How does a small protein hold on to a surface built of prolines and aromatic rings, with a few charges and some open backbone mixed in? Rings call for close packing, while backbone calls for hydrogen-bond partners in just the right place. That was the problem posed by this site on a DUF985 domain-containing protein from Actinomycetes.

Here was the target: MKPPVPATAQRLSLSPHPEGGWYRRIYTAATSVELPDRGARPTATLIHYLLRPGERSAWHTVRSDELWLWQGGGPLRLITAEPGEGPDPTRTTTTVLGSSSDSAEGQSLHALVPARAWQSAEPASDQEVLLTCLVTPGFDFADLTFASEDAAGHAASLAADL

And here was the starting minibinder, 91 residues long: GLVQQGTDANDEVFEKTAVVAYELGDDYGRKIGQKLHRHYNKLIEKGISDEDIQELIDMIDEILEEEDPEERIEMLEELLELMEEFVEEYQ

A script chose the swaps, always in the binder, and applied them to the best design so far, which I'll call the parent sequence. All structures and outcomes were computed predictions, untested at the bench.

The first trial swapped D to I at position 11 and E to R at position 23, both in helix 1. D11 had sat near the like charge of target D140, and E23 had rested against target K2. The predicted effect on binding was detrimental. I11 found no steady partner, R23 lay against target P3, and in the shifted pose binder Y22 left target P16 while binder L64 lost its backbone hydrogen bond to K2. Arginine near that lysine may have cost more than removing the acid pair saved.

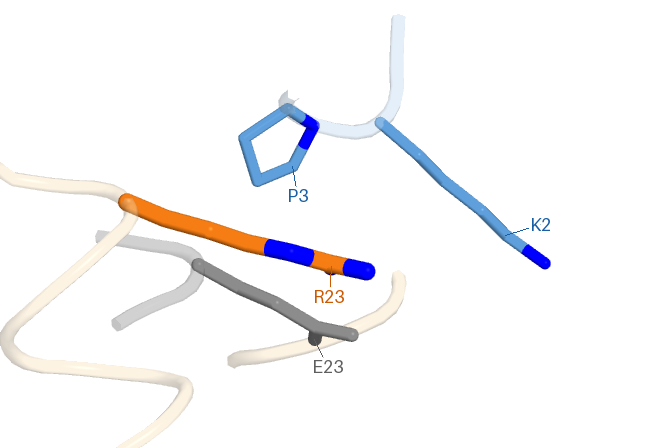
E to R at position 23 beside target K2 and P3, with the old side chain gray, the new one orange and target residues blue. Only one of the repeated predictions is pictured each time, with dashes for its possible hydrogen bonds; a bond that most other predictions lack is treated as absent in the text.

The second trial swapped F to Y at position 14, where the ring had leaned on target F141. For this binder, the modelled association was favored over the parent sequence, so Y14 was carried forward. It still met F141, but the pose shifted and binder H37 gained target P18. The added hydroxyl perhaps encouraged a better seating, though no hydrogen bond appeared for it.

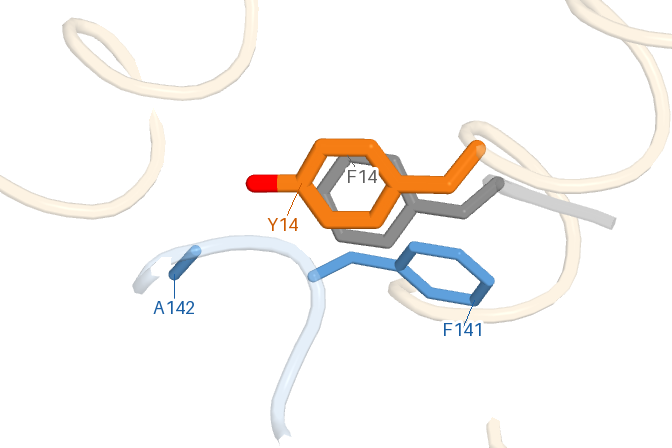
F to Y at position 14, with target F141 and A142.

Next came Y to H at position 28, in helix 2, where tyrosine had only grazed target L158. The computed grip neither tightened nor loosened, and Y28 stayed. The pose moved and histidine made no lasting contact, suggesting that this position contributed little.

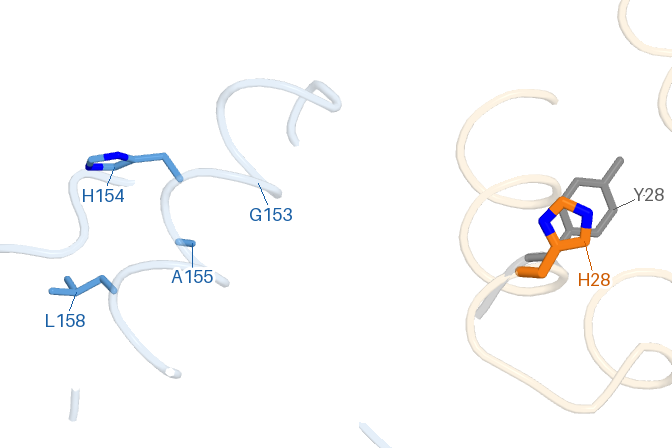
Y to H at position 28, near target H154 and L158.

The fourth trial swapped E to Y at position 15, another neighbor of target F141. The predicted effect was neutral, so E15 remained. In a shifted pose, tyrosine met target S15 instead, apparently an even exchange.

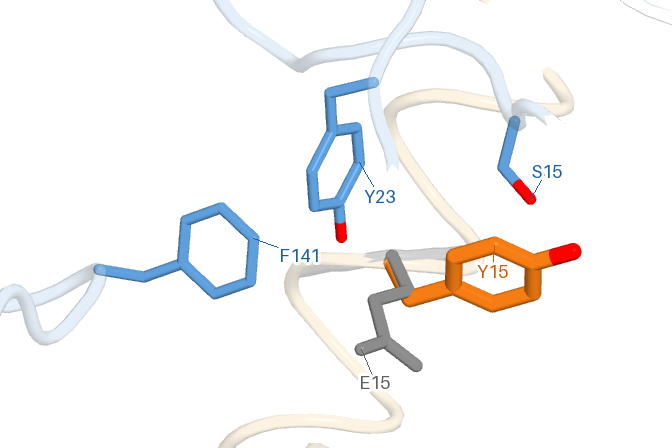
E to Y at position 15, with target S15, Y23 and F141.

The fifth paired E to F at position 23 with R to K at position 30. E23 had both packed against target K2 and formed a salt bridge with it; R30 had no regular partner. Predicted association was strongly disfavored relative to the parent sequence. The variant could not be placed reliably, so I can only suspect the loss of the acid beside K2.

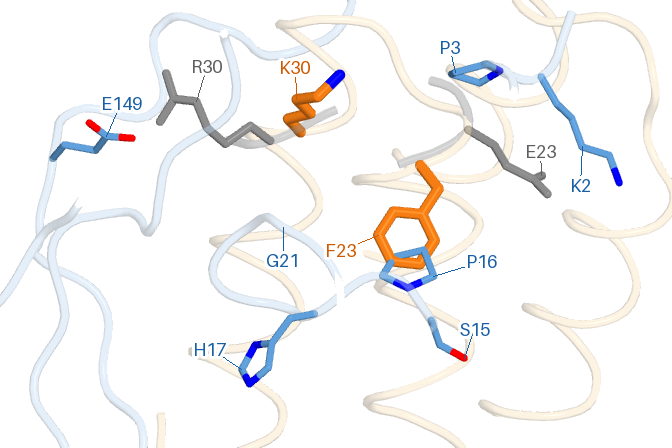
E to F at position 23 and R to K at position 30, laid onto the earlier design's pose near target K2, P16 and E149.

The sixth trial swapped Y to F at position 14 and Q to R at position 34, which had touched target F141 and F146, respectively. The modelled grip loosened, and neither swap was kept. R34 reached target A58 as well as F146, and F14 held F141, but the pose shifted and binder H37 lost target P18. That looked like the second trial running backward.

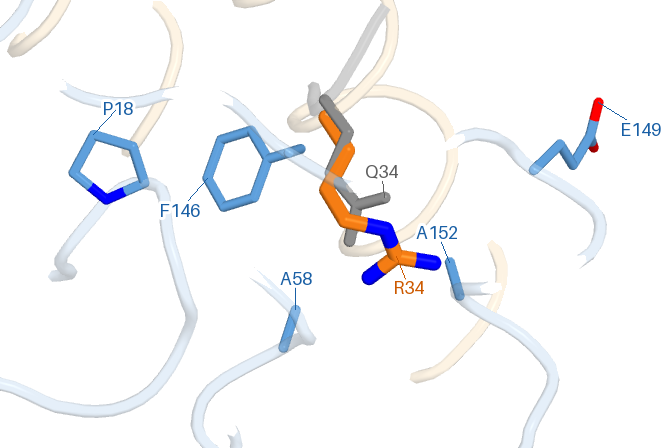
Q to R at position 34, with target A58, F146 and E149.

The seventh combined N to R at position 10, previously without a steady contact, and Q to R at position 34, beside target F146. The predicted effect was favorable, and both entered the parent sequence. In the adjusted pose, R34 lay along F146 and R10 brushed target D140. Positive charge plausibly suited this acid-bearing stretch, though neither arginine was tested alone.

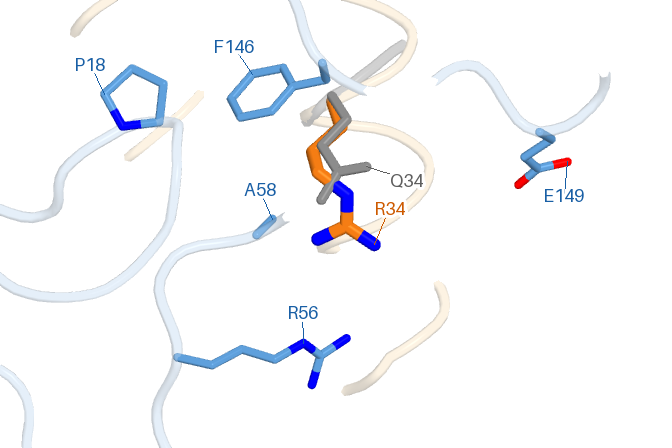
Q to R at position 34, among target R56, A58, F146 and E149.

Then came Y to A at position 14 with E to Y at position 23, replacing the ring against target F141 and the acid paired with target K2. Computed association was heavily disfavored, and the parent sequence stood. No trustworthy pose emerged; presumably giving up both ring packing and a salt bridge was too much.

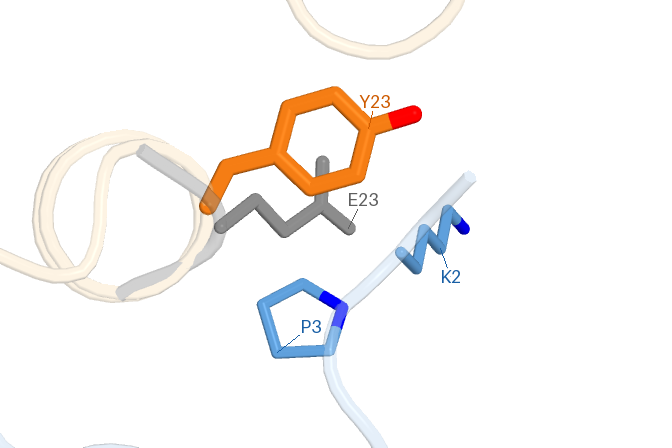
E to Y at position 23, with target K2 and P3.

The ninth trial swapped D to N at position 11 and R to L at position 38. D11 had touched target F141 while sitting near D140, and R38 had merely skimmed target F146, A147 and S148. The predicted grip tightened, and both swaps were carried forward. N11 kept F141 without the negative charge, while L38 settled onto target T145 and F146. Less repulsion, better hydrophobic packing, or both could explain the gain.

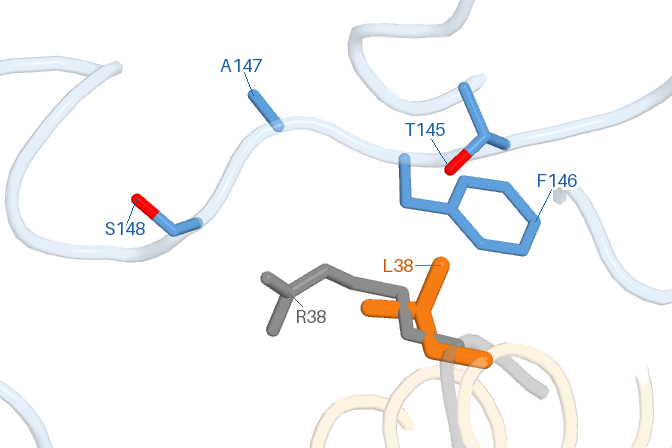
R to L at position 38, alongside target T145 through S148.

The tenth swapped Y to R at position 14 and R to K at position 34. Y14 had rested on target F141; R34, by now, touched target A58 and F146 and formed a salt bridge with E149. The predicted effect was severely detrimental. There was no dependable pose to inspect, but arginine lacks the aromatic ring, and lysine lacks arginine's flat head, so either could have disturbed the packing.

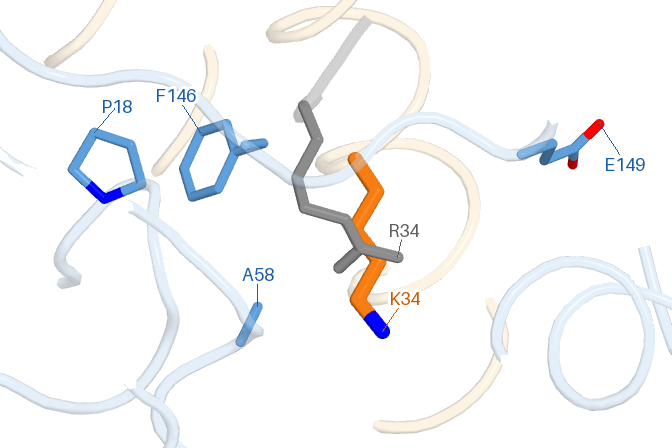
R to K at position 34, with target A58, F146 and E149.

The eleventh trial made two swaps: G to N at position 1, a loop residue without a steady partner, and V to E at position 19, which had touched target P16. Modelled association was on par with the parent sequence, which was retained. N1 stayed free, and E19 formed a salt bridge with target K2. The new charge pair may simply have offset the lost packing.

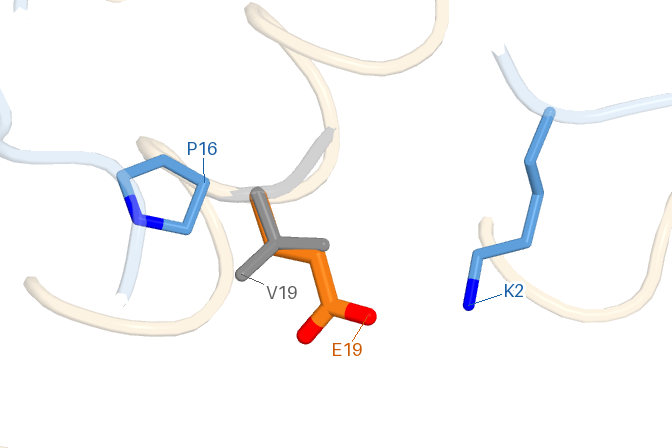
V to E at position 19, with target K2 and P16.

The twelfth swapped R to K at position 10 and H to M at position 37. R10 had formed a salt bridge with target D140. H37 had nestled among target P18, F141, L144 and F146, hydrogen-bonding to the backbone of F141 and L144. The computed grip loosened sharply. K10 preserved the salt bridge, but M37 lost L144 and both hydrogen bonds; binder N11 also left F141, and binder L38 left target T145. The likelier cause was methionine, which can fill space but cannot replace histidine's ring nitrogens.

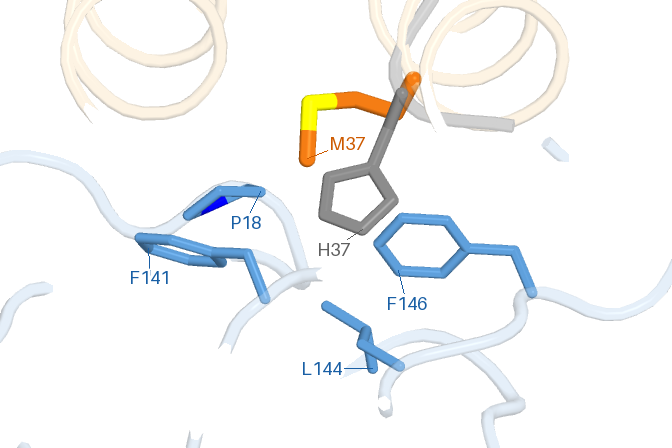
H to M at position 37, among target P18, F141, L144 and F146.

The thirteenth trial swapped Q to R at position 4 and A to V at position 18. Q4 had grazed target R25, while A18 had fitted against target P16, H17 and P18. The predicted effect was strongly detrimental. R4 had no steady contact, and V18 kept alanine's neighbors, but the pose moved, separating binder N11, V19 and H37 from target F141, P16 and P18, respectively. The branched valine may have acted as a wedge.

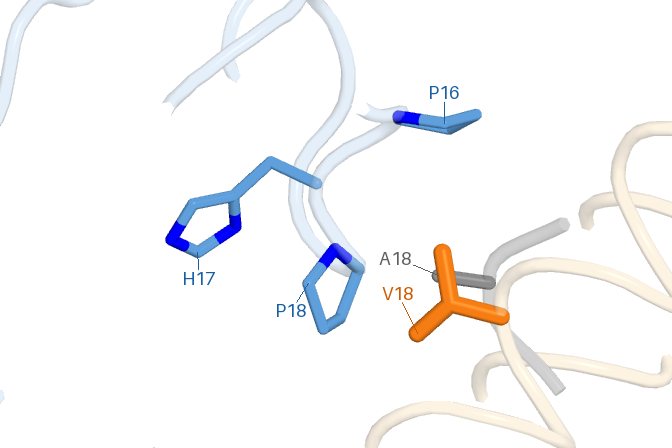
A to V at position 18, against target P16, H17 and P18.

Next were N to W at position 11 and Y to F at position 14, both bordering target F141. Association was predicted to be greatly disfavored relative to the parent sequence. Both rings touched F141, with W11 adding target Y23 and F14 adding target P18. Yet the pose shifted, binder E15 lost F141, and binder L38 lost target T145 and F146. Local gains seemingly came at the expense of the wider fit.

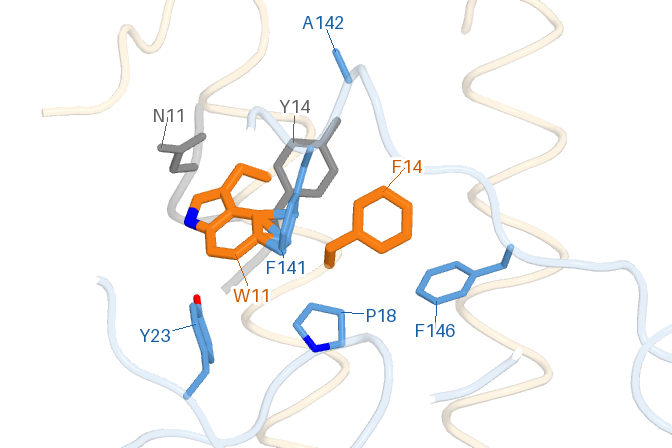
Y to F at position 14 and N to W at position 11, with target P18, Y23 and F141.

The fifteenth trial swapped Q to H at position 5 and I to V at position 32, neither previously in steady contact. The modelled grip was essentially unchanged, and neither was adopted. H5 just brushed target T28 and V32 stayed unengaged, probably too little to matter.

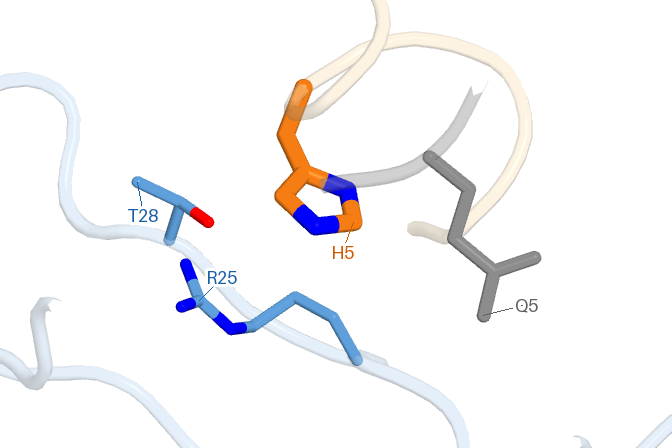
Q to H at position 5, with the old binder laid onto the new pose near target R25 and T28.

The sixteenth swapped E to I at position 23, against target K2, and R to M at position 34, which had engaged target A58, F146 and E149. The predicted effect was detrimental. I23 still touched K2, and M34 met target F146 and L162, but the A58 contact and E149 salt bridge were gone. Nonpolar side chains were likely poor substitutes beside charged partners.

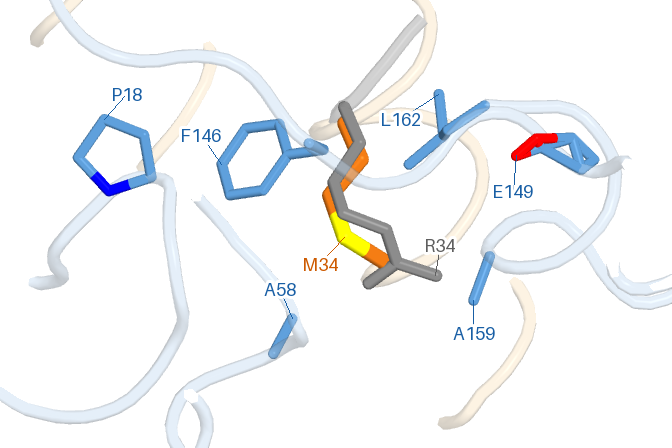
R to M at position 34, with target A58, F146, E149 and L162.

The best design therefore came from the ninth trial. It carried R10, N11, Y14, R34 and L38, and was predicted to bind far better than the start, with a confidently modelled interface.

Its sequence was: GLVQQGTDARNEVYEKTAVVAYELGDDYGRKIGRKLHLHYNKLIEKGISDEDIQELIDMIDEILEEEDPEERIEMLEELLELMEEFVEEYQ

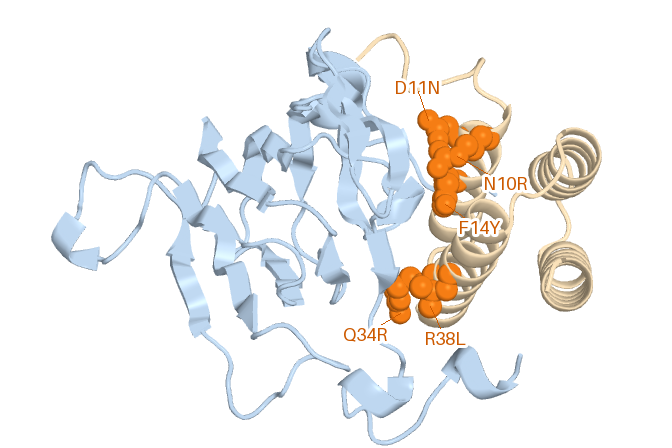
The final complex, target pale blue and binder pale orange, with side chains that differ from the start as orange spheres.

So what did this target want? Along binder helix 1, the predictions favored tyrosine at 14 against target F141, the only gain isolated by a single swap. They also favored designs with a positive residue at 10 and a neutral amide at 11 near target D140, a small alanine at 18 against target P16 to P18, and glutamate at 23 beside target K2. Binder Y22, never varied, packed against target P3, P16 and W22 and hydrogen-bonded to the backbone of P4.

Along helix 2, they favored histidine at 37, bonding to target backbone as the untested binder N41 also did, arginine at 34 spanning target F146 and E149, and leucine at 38 on target T145 and F146. The things to avoid, inferred from paired swaps, were extra bulk at 11 or 18, losing the ring at 14 or the acid at 23, and trading the hydrogen bonds at 37 for packing alone.